# Designing a minibinder against an Erwinia PIR superfamily protein

The target is a PIR superfamily protein from Erwinia.

Target sequence: MQNDDSKRCLNISPVKEVSACLHSSEMEKKREYNNAYTAFIKNINLNKKDFINYDDVINGISKAKEFYDGYIRNECFAFASQLIKDSPAYQGIYSQCMINFYRQRIDFYKTYDFE

Starting binder: SEEEEKEKELLIADLKKFLKLFAWFNGESVSSSSSSSSENFGLSPETREIFLQNAKAFYPELSEEEIEAIARSVYEASQ

Folding the sequences together gives this model.
């Protein structure tokens, strides 16, 4: 699915501020992602008795988030690094990449059913 | 000047890489010939439009005509 935040930023004027707009969108999506994670953990805790290995579930999910954060940072860095370092295009590609990964994981946290 | 020519060559190479990355993020390839033409650089019309908007914003040193010519050359080289 195409990132609507990306499309919104491309229509702003003046054009030179597109990368800053994308970075702001990345930060907002990061906040939404962390909120989705927190809600996911809260839902597990509300249903704690339904998990025979609760500690392992929580520890695994927490570690998985740590690895996902590192994974996306490095992959988006690698993609952006094909471009001139710190250019508007570099910054734009990095932000678009991060937004896409955050959106994917938000969807996972909001739709995954332990049932 | 020689410095200006080198800087422009870097920007052109950079735009070529940007096009390929942009296509990839939209689930397309510059070499996709079944749904597009050289006029669209191998992209769907929607993706072409968004690419041009991005390229104008990120490569203001290049004219829209230059950006289109460069994108077309990437498509042609992939055939």
């Amino acid at each position: 699915m195409q990132n609507d935040d990306s499309k919104r930023c491309l229509n702003i004027s003046p054009v030179k501020e597109v990368s800053a707009c994308l970075h702001s969108s990345e930060m907002e999506k990061k906040r939404e992602y962390n909120n989705a994670y927190t809600a996911f953990i809260k839902n597990i805790n509300l249903n704690k008795k339904d998990f025979i290995n609760y500690d392992d579930v929580i520890n695994g999910i927490s570690k998985a988030k740590e690895f996902y954060d590192g994974y996306i940072r490095n992959e988006c860095f690698a993609f952006a690094s094909q471009l001139i370092k710190d250019s508007p295009a570099y910054q734009g590609i990095y932000s678009q990449c991060m937004i896409n990964f955050y959106r994917q994981r938000i969807d996972f946290y909001k739709t995954y059913d332990f049932e | 000047s020689e410095e200006e020519e080198k800087e422009k060559e870097l920007l052109i190479a950079d735009l070529k890489k940007f096009l390929k990355l942009f296509a990839w993020f939209n689930g397309e390839s510059v070499s996709s010939s079944s749904s597009s033409s050289s006029e669209n650089f191998g992209l769907s019309p929607e993706t072409r439009e968004i690419f041009l908007q991005n390229a104008k914003a990120f490569y203001p040193e290049l004219s829209e005509e230059e950006i289109e010519a460069i994108a077309r050359s990437v498509y042609e080289a992939s055939q």

All structures and outcomes here are computed predictions about the interface, and none has been checked by experiment.

## 1. What does A57W do in the second helix?

The calculation rates A57W about level with the parent sequence. The binder's Ala57 only grazes the target's Val15 and Val18, while tryptophan rests against Val15 and Lys16. The much larger side chain finds room but brings no advantage, so alanine stays.

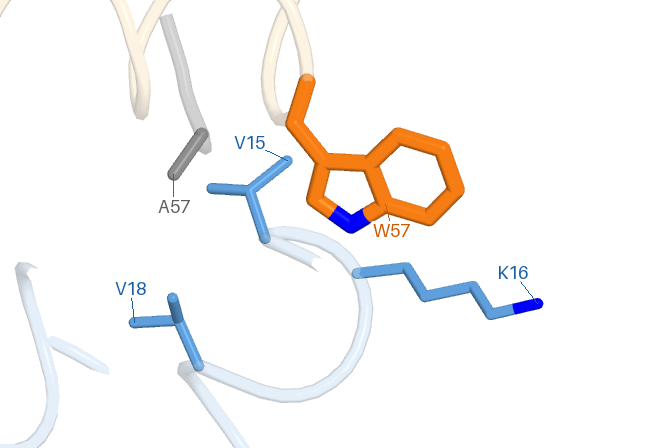
A57W beside the target's Val15, Lys16 and Val18, with the old side chain in gray, the new one in orange and target residues in blue. Dashes in these pictures mark polar contacts in a single prediction; a bond that most other predictions lack is treated as absent in the text.

## 2. How does F25R fare in the first helix?

F25R is neither favored nor disfavored. The binder's Phe25 lies against the target's Phe79, Ile93 and Cys97, a nonpolar patch, whereas arginine just brushes Cys97.

Elsewhere, the binder's Gln53 and Asn54 gain hydrogen bonds to the target's Asn11 and Gln96, respectively, and its Phe58 trades target Val18 for Leu22. These shifts may offset the lost packing. The parent sequence stands.

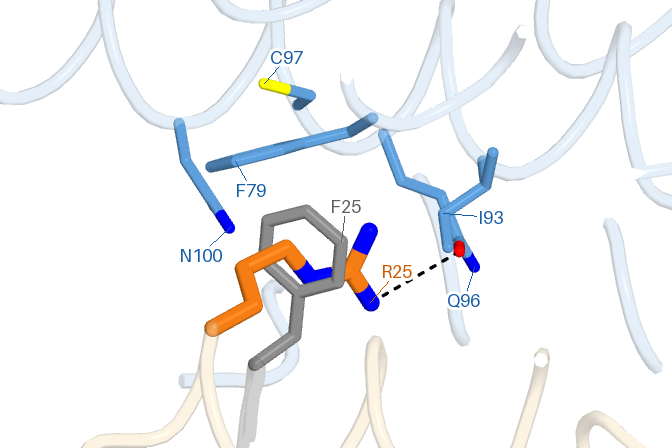
F25R with the target's Phe79, Ile93, Gln96, Cys97 and Asn100.

## 3. What happens with K17N?

K17N leaves the assessment essentially unchanged. The binder's Lys17 leans on the target's Gln82, and the shorter asparagine only skims Gln82 and Leu83. The binder's Phe25 also reaches target Asn100, and its Asn54 hydrogen-bonds to target Gln96. With no net gain, lysine remains.

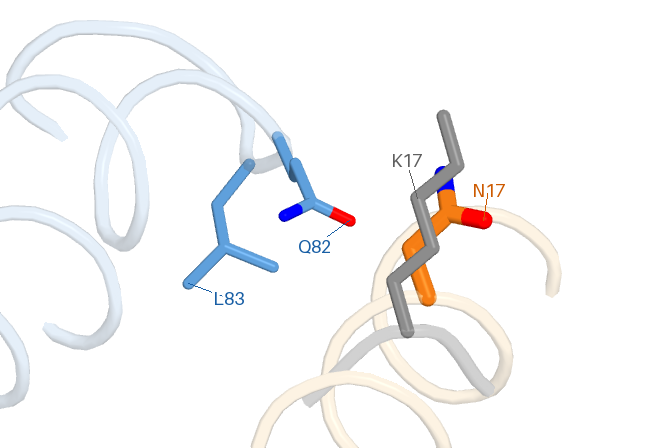
K17N near the target's Gln82 and Leu83.

## 4. Does T47A make a difference?

The calculation is indifferent to T47A. Neither threonine nor alanine holds a steady contact with the target from this spot in the binder's second helix, which probably explains the tie. Thr47 is retained.

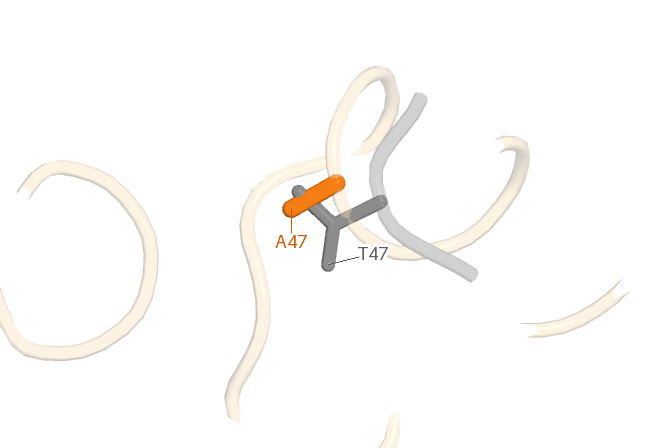
T47A, with no target residue close enough to be drawn.

## 5. What comes of L21K?

The L21K variant comes out about even with the parent sequence. In the binder's first helix, Leu21 nestles among the target's Phe79, Gln82, Leu83 and Ile93. Lysine gives up Leu83 and Ile93 but keeps the others and hydrogen-bonds to Gln82, plausibly using its long carbon chain as a partial substitute for leucine.

The binder's Phe22, Phe25 and Asn26 also pick up the target's Gln2, Asn100 and Met1, respectively. The mutation is not kept.

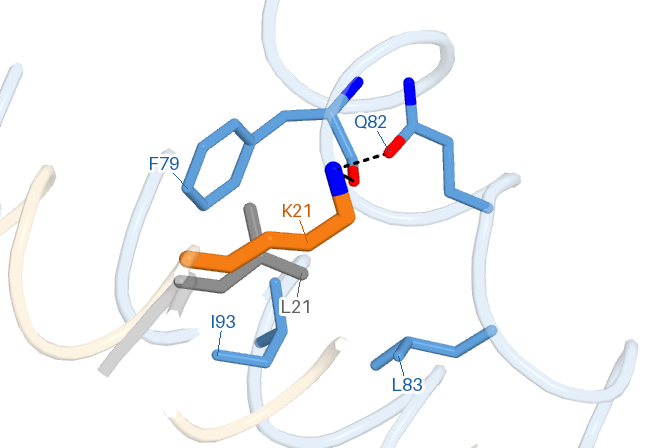
L21K among the target's Phe79, Gln82, Leu83 and Ile93.

## 6. How does K17H compare?

K17H earns no preference either way. Histidine sits against the target's Gln82 as lysine does, and the binder's Asn26 gains a contact with target Gln2. Since lysine, asparagine and histidine perform alike, position 17 seems to need no particular length or charge. Lys17 stays.

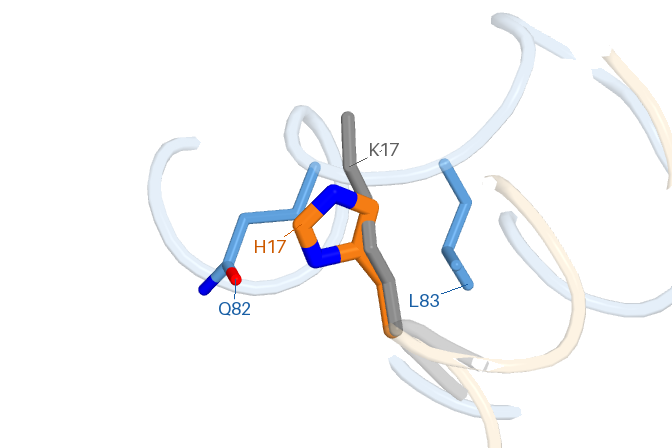
K17H alongside the target's Gln82 and Leu83.

## 7. What is the effect of K56V?

K56V is neutral in the calculation. Lys56, in the binder's second helix, has a glancing contact with the target's Val15, and valine has no lasting contact. Although the binder's Phe18 now meets target Ala89, the exchange appears too minor to matter, and the parent sequence is unchanged.

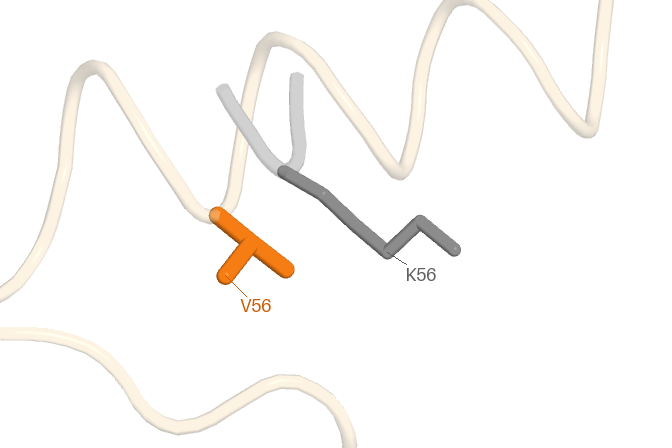
K56V, with no target residue near enough to show.

## 8. Does L11M shift the prediction?

L11M makes no appreciable difference. Leu11, in the binder's first helix, just reaches the target's Ile84, and the more flexible methionine settles against nothing on the target. There is apparently little to lose here, and leucine remains.

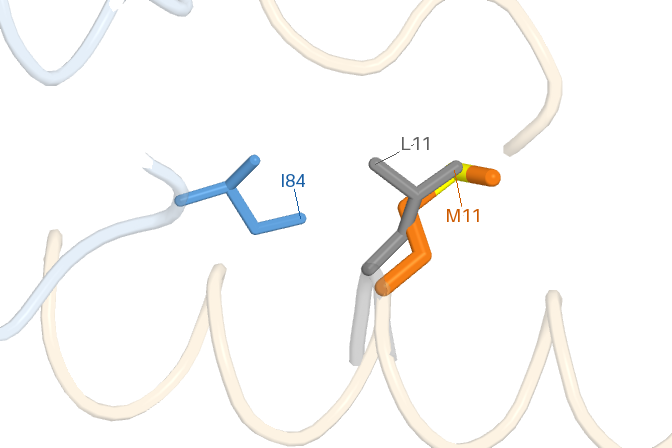
L11M near the target's Ile84.

## 9. How is F25L received?

F25L is strongly favored by the calculation. Leucine preserves phenylalanine's contacts with the target's Phe79, Ile93 and Cys97 and adds Gln96, while its backbone forms a hydrogen bond to target Asn100. Farther off, the binder's Ile50 gains target Asn3 and its Asn54 loses target Leu10.

A compact, branched side chain may fit this nonpolar patch better than either a broad ring or a long, charged arginine, letting the backbone settle into place. This variant becomes the parent sequence.

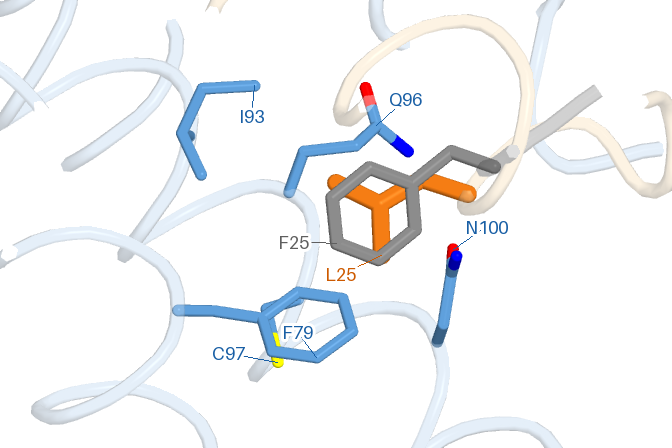
F25L with the target's Phe79, Ile93, Gln96, Cys97 and Asn100.

## 10. What follows from L21A?

The calculation strongly disfavors L21A. In the current parent sequence, Leu21 presses against the target's Phe79, Gln82 and Leu83, but alanine manages only a faint contact with Ile93.

Lysine was tolerated here in the earlier background, which suggests that the position needs a side chain long enough to cover this surface. A lone methyl group probably leaves a gap. Leu21 stays.

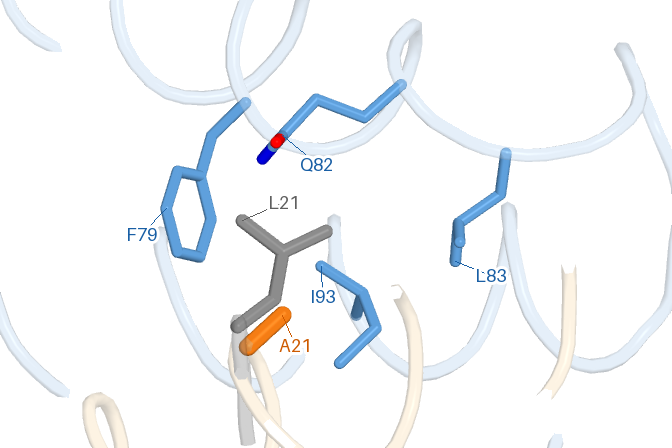
L21A among the target's Phe79, Gln82, Leu83 and Ile93.

## 11. Where does W24H land?

W24H is favored over the parent sequence. Both tryptophan and histidine lie against the target's Phe79 from the binder's first helix, so the contacts do not account for the gain. Perhaps a smaller, more polar ring is easier to accommodate beside Phe79. His24 is carried forward with Leu25.

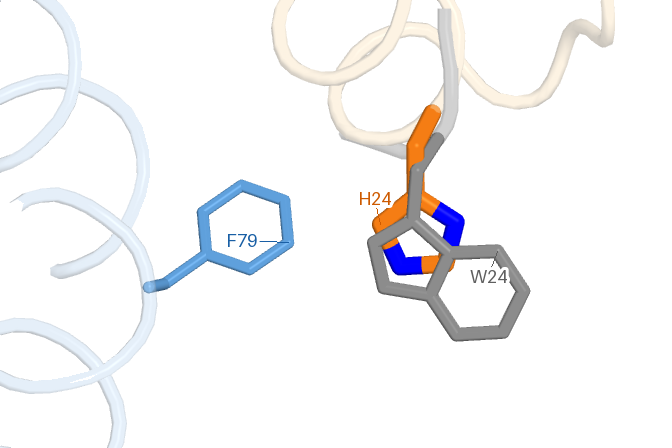
W24H next to the target's Phe79.

## 12. What about H24L?

H24L is disfavored by the calculation. Leucine also touches the target's Phe79, so again the contacts leave the difference unexplained. Histidine outperforms both a larger aromatic residue and an aliphatic one, hinting that its small ring or its polarity matters more than hydrophobicity. It stays in the parent sequence.

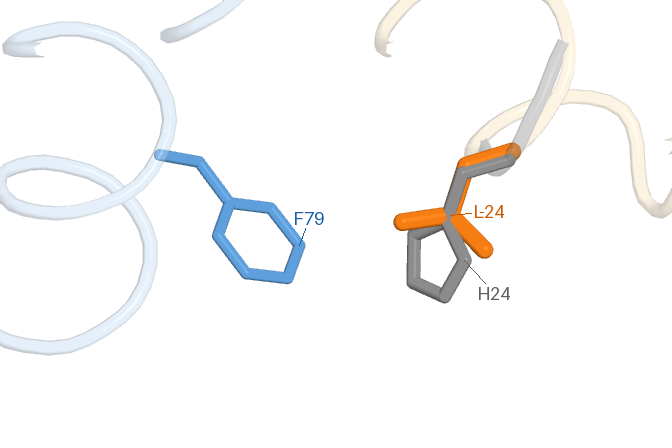
H24L next to the target's Phe79.

## 13. Does Q53V change the picture?

The calculation treats Q53V as a tie. Gln53, in the binder's second helix, lightly brushes the target's Leu10, and valine makes fuller contact with it. Pairing these nonpolar side chains is chemically reasonable, but it yields no predicted benefit, so glutamine remains.

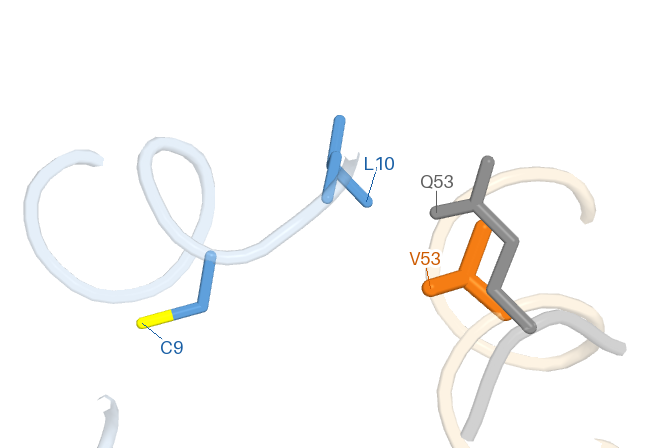
Q53V near the target's Cys9 and Leu10.

## 14. How does D14Q turn out?

D14Q is disfavored relative to the parent sequence. From the binder's first helix, both aspartate and glutamine touch the target's Leu83 and Ile84 and hydrogen-bond to the Ile84 backbone.

The contacts therefore give no reason for the decline. One possibility is that a short, charged side chain holds the backbone hydrogen bond better than a longer, neutral one. Asp14 is retained.

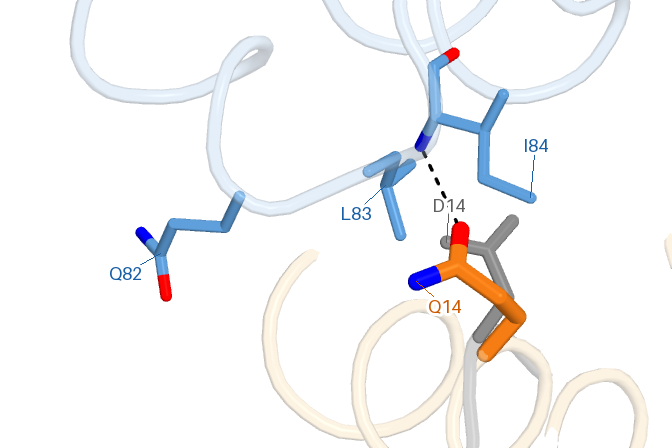
D14Q beside the target's Gln82, Leu83 and Ile84.

## 15. What does N54Q do?

The calculation favors N54Q. In the binder's second helix, Asn54 only grazes the target's Val18, whereas glutamine hydrogen-bonds to target Gln96. The binder's Phe58 also gains a contact with target Gly92.

Glutamine's extra methylene may bring the amide comfortably within reach. Asparagine bonded to Gln96 in the F25R and K17N variants without an overall gain, however, so the geometry or the added Phe58 packing may matter too. Gln54 joins the parent sequence.

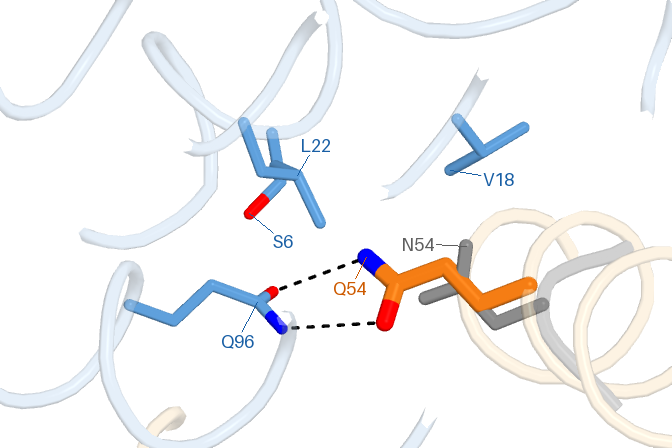
N54Q with the target's Ser6, Val18, Leu22 and Gln96.

## 16. How does L11V measure up?

L11V is no more or less favored than the parent sequence. Valine loses the slight contact between the binder's Leu11 and the target's Ile84, just as methionine did. This reinforces the impression that position 11 is peripheral, and leucine is kept.

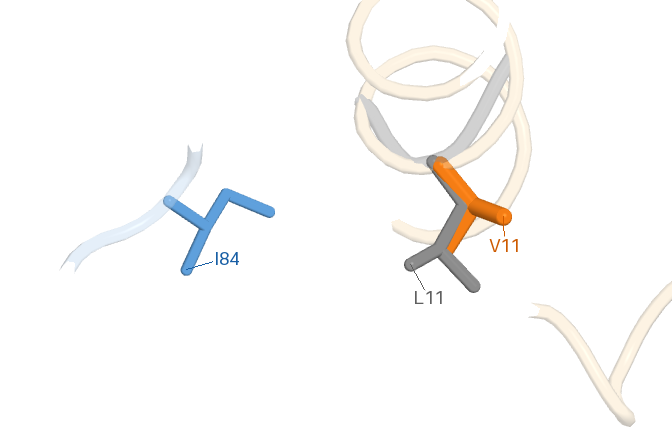
L11V near the target's Ile84.

## 17. What is the result of S63T?

S63T draws an even verdict. The position lies in a binder loop, where neither serine nor threonine steadily engages the target. The added methyl group seems to go unnoticed, and Ser63 stays.

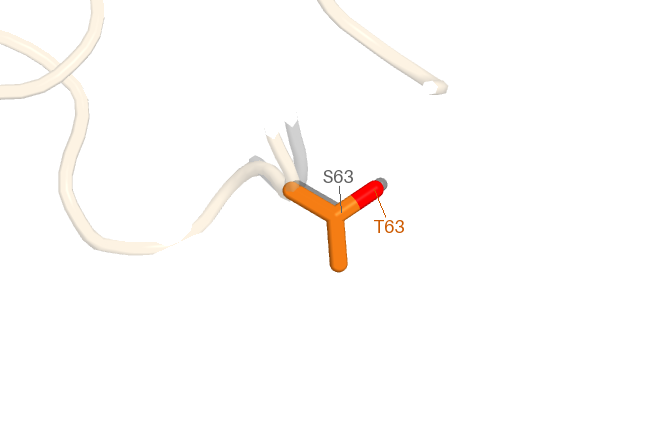
S63T, with no target residue close enough to appear.

## 18. How does E68Q fare in the third helix?

The calculation has no preference about E68Q. The mutation removes a negative charge from the binder, but neither side chain maintains contact with the target. That charge appears unimportant to the modelled interface, and the parent sequence stands.

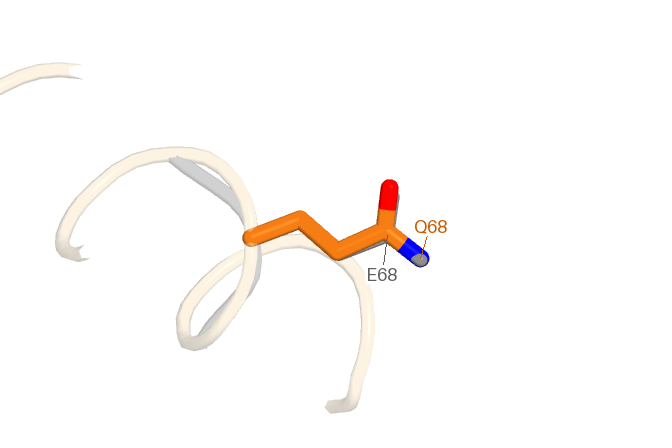
E68Q, with no target residue near enough to be drawn.

## 19. What happens with F18I?

F18I is heavily disfavored by the calculation. Phe18, in the binder's first helix, rests against the target's Leu83 and Ile93. With isoleucine, the prediction cannot place the binder reliably, so there are no trustworthy new contacts to compare.

The broad ring may span these hydrophobic residues in a way that a smaller, β-branched side chain cannot. Phe18 stays.

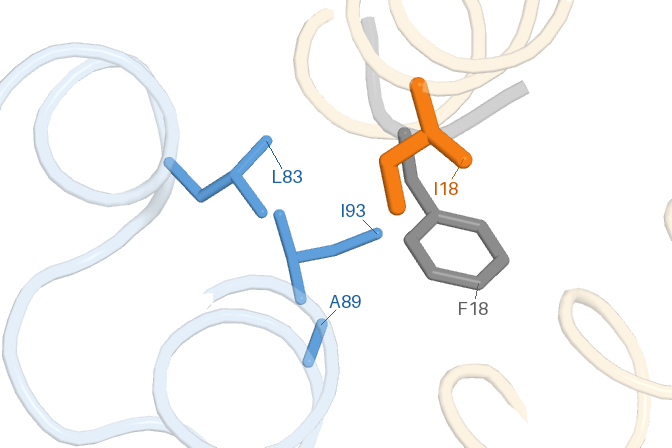
F18I with the target's Leu83, Ala89 and Ile93.

## What does this target want from a binder?

The best design combines F25L, W24H and N54Q. It is strongly favored over the starting binder, and its interface is predicted with confidence.

Final binder: SEEEEKEKELLIADLKKFLKLFAHLNGESVSSSSSSSSENFGLSPETREIFLQQAKAFYPELSEEEIEAIARSVYEASQ

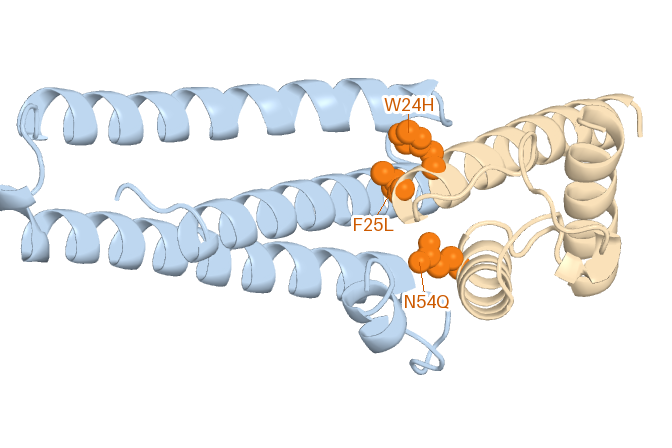
The whole final complex, with the target in pale blue, the binder in pale orange and the side chains that differ from the start as orange spheres.

The predictions favor well-fitted nonpolar side chains along the binder's first helix, covering the target's Phe79, Leu83, Ile93 and Cys97. That means phenylalanine at binder position 18, a side chain with leucine's reach at 21, and leucine at 25, where the backbone also bonds to target Asn100.

Around this core, they favor particular polar residues on the binder: Asp14 against the target's Ile84 backbone, His24 beside target Phe79, and Gln54 bonding to target Gln96.

Other parts of the final interface were never mutated, so their preferences remain open. The binder's Glu46 forms a salt bridge with target Lys7, its Ile50 meets target Asn3, Lys7 and Leu10, and its Phe58 covers target Val18, Ser19, Pro88, Ala89 and Gly92, with binder Tyr59 also touching Ala89.

The predictions argue most strongly against isoleucine at binder position 18, alanine at 21 and a return to phenylalanine at 25, and also against glutamine at 14 and leucine or tryptophan at 24. The mutations tried at 11, 17, 47, 53, 56, 57, 63 and 68 make little difference. In these models, neither extra bulk nor extra hydrophobicity is enough, and each side chain has to suit the patch it faces.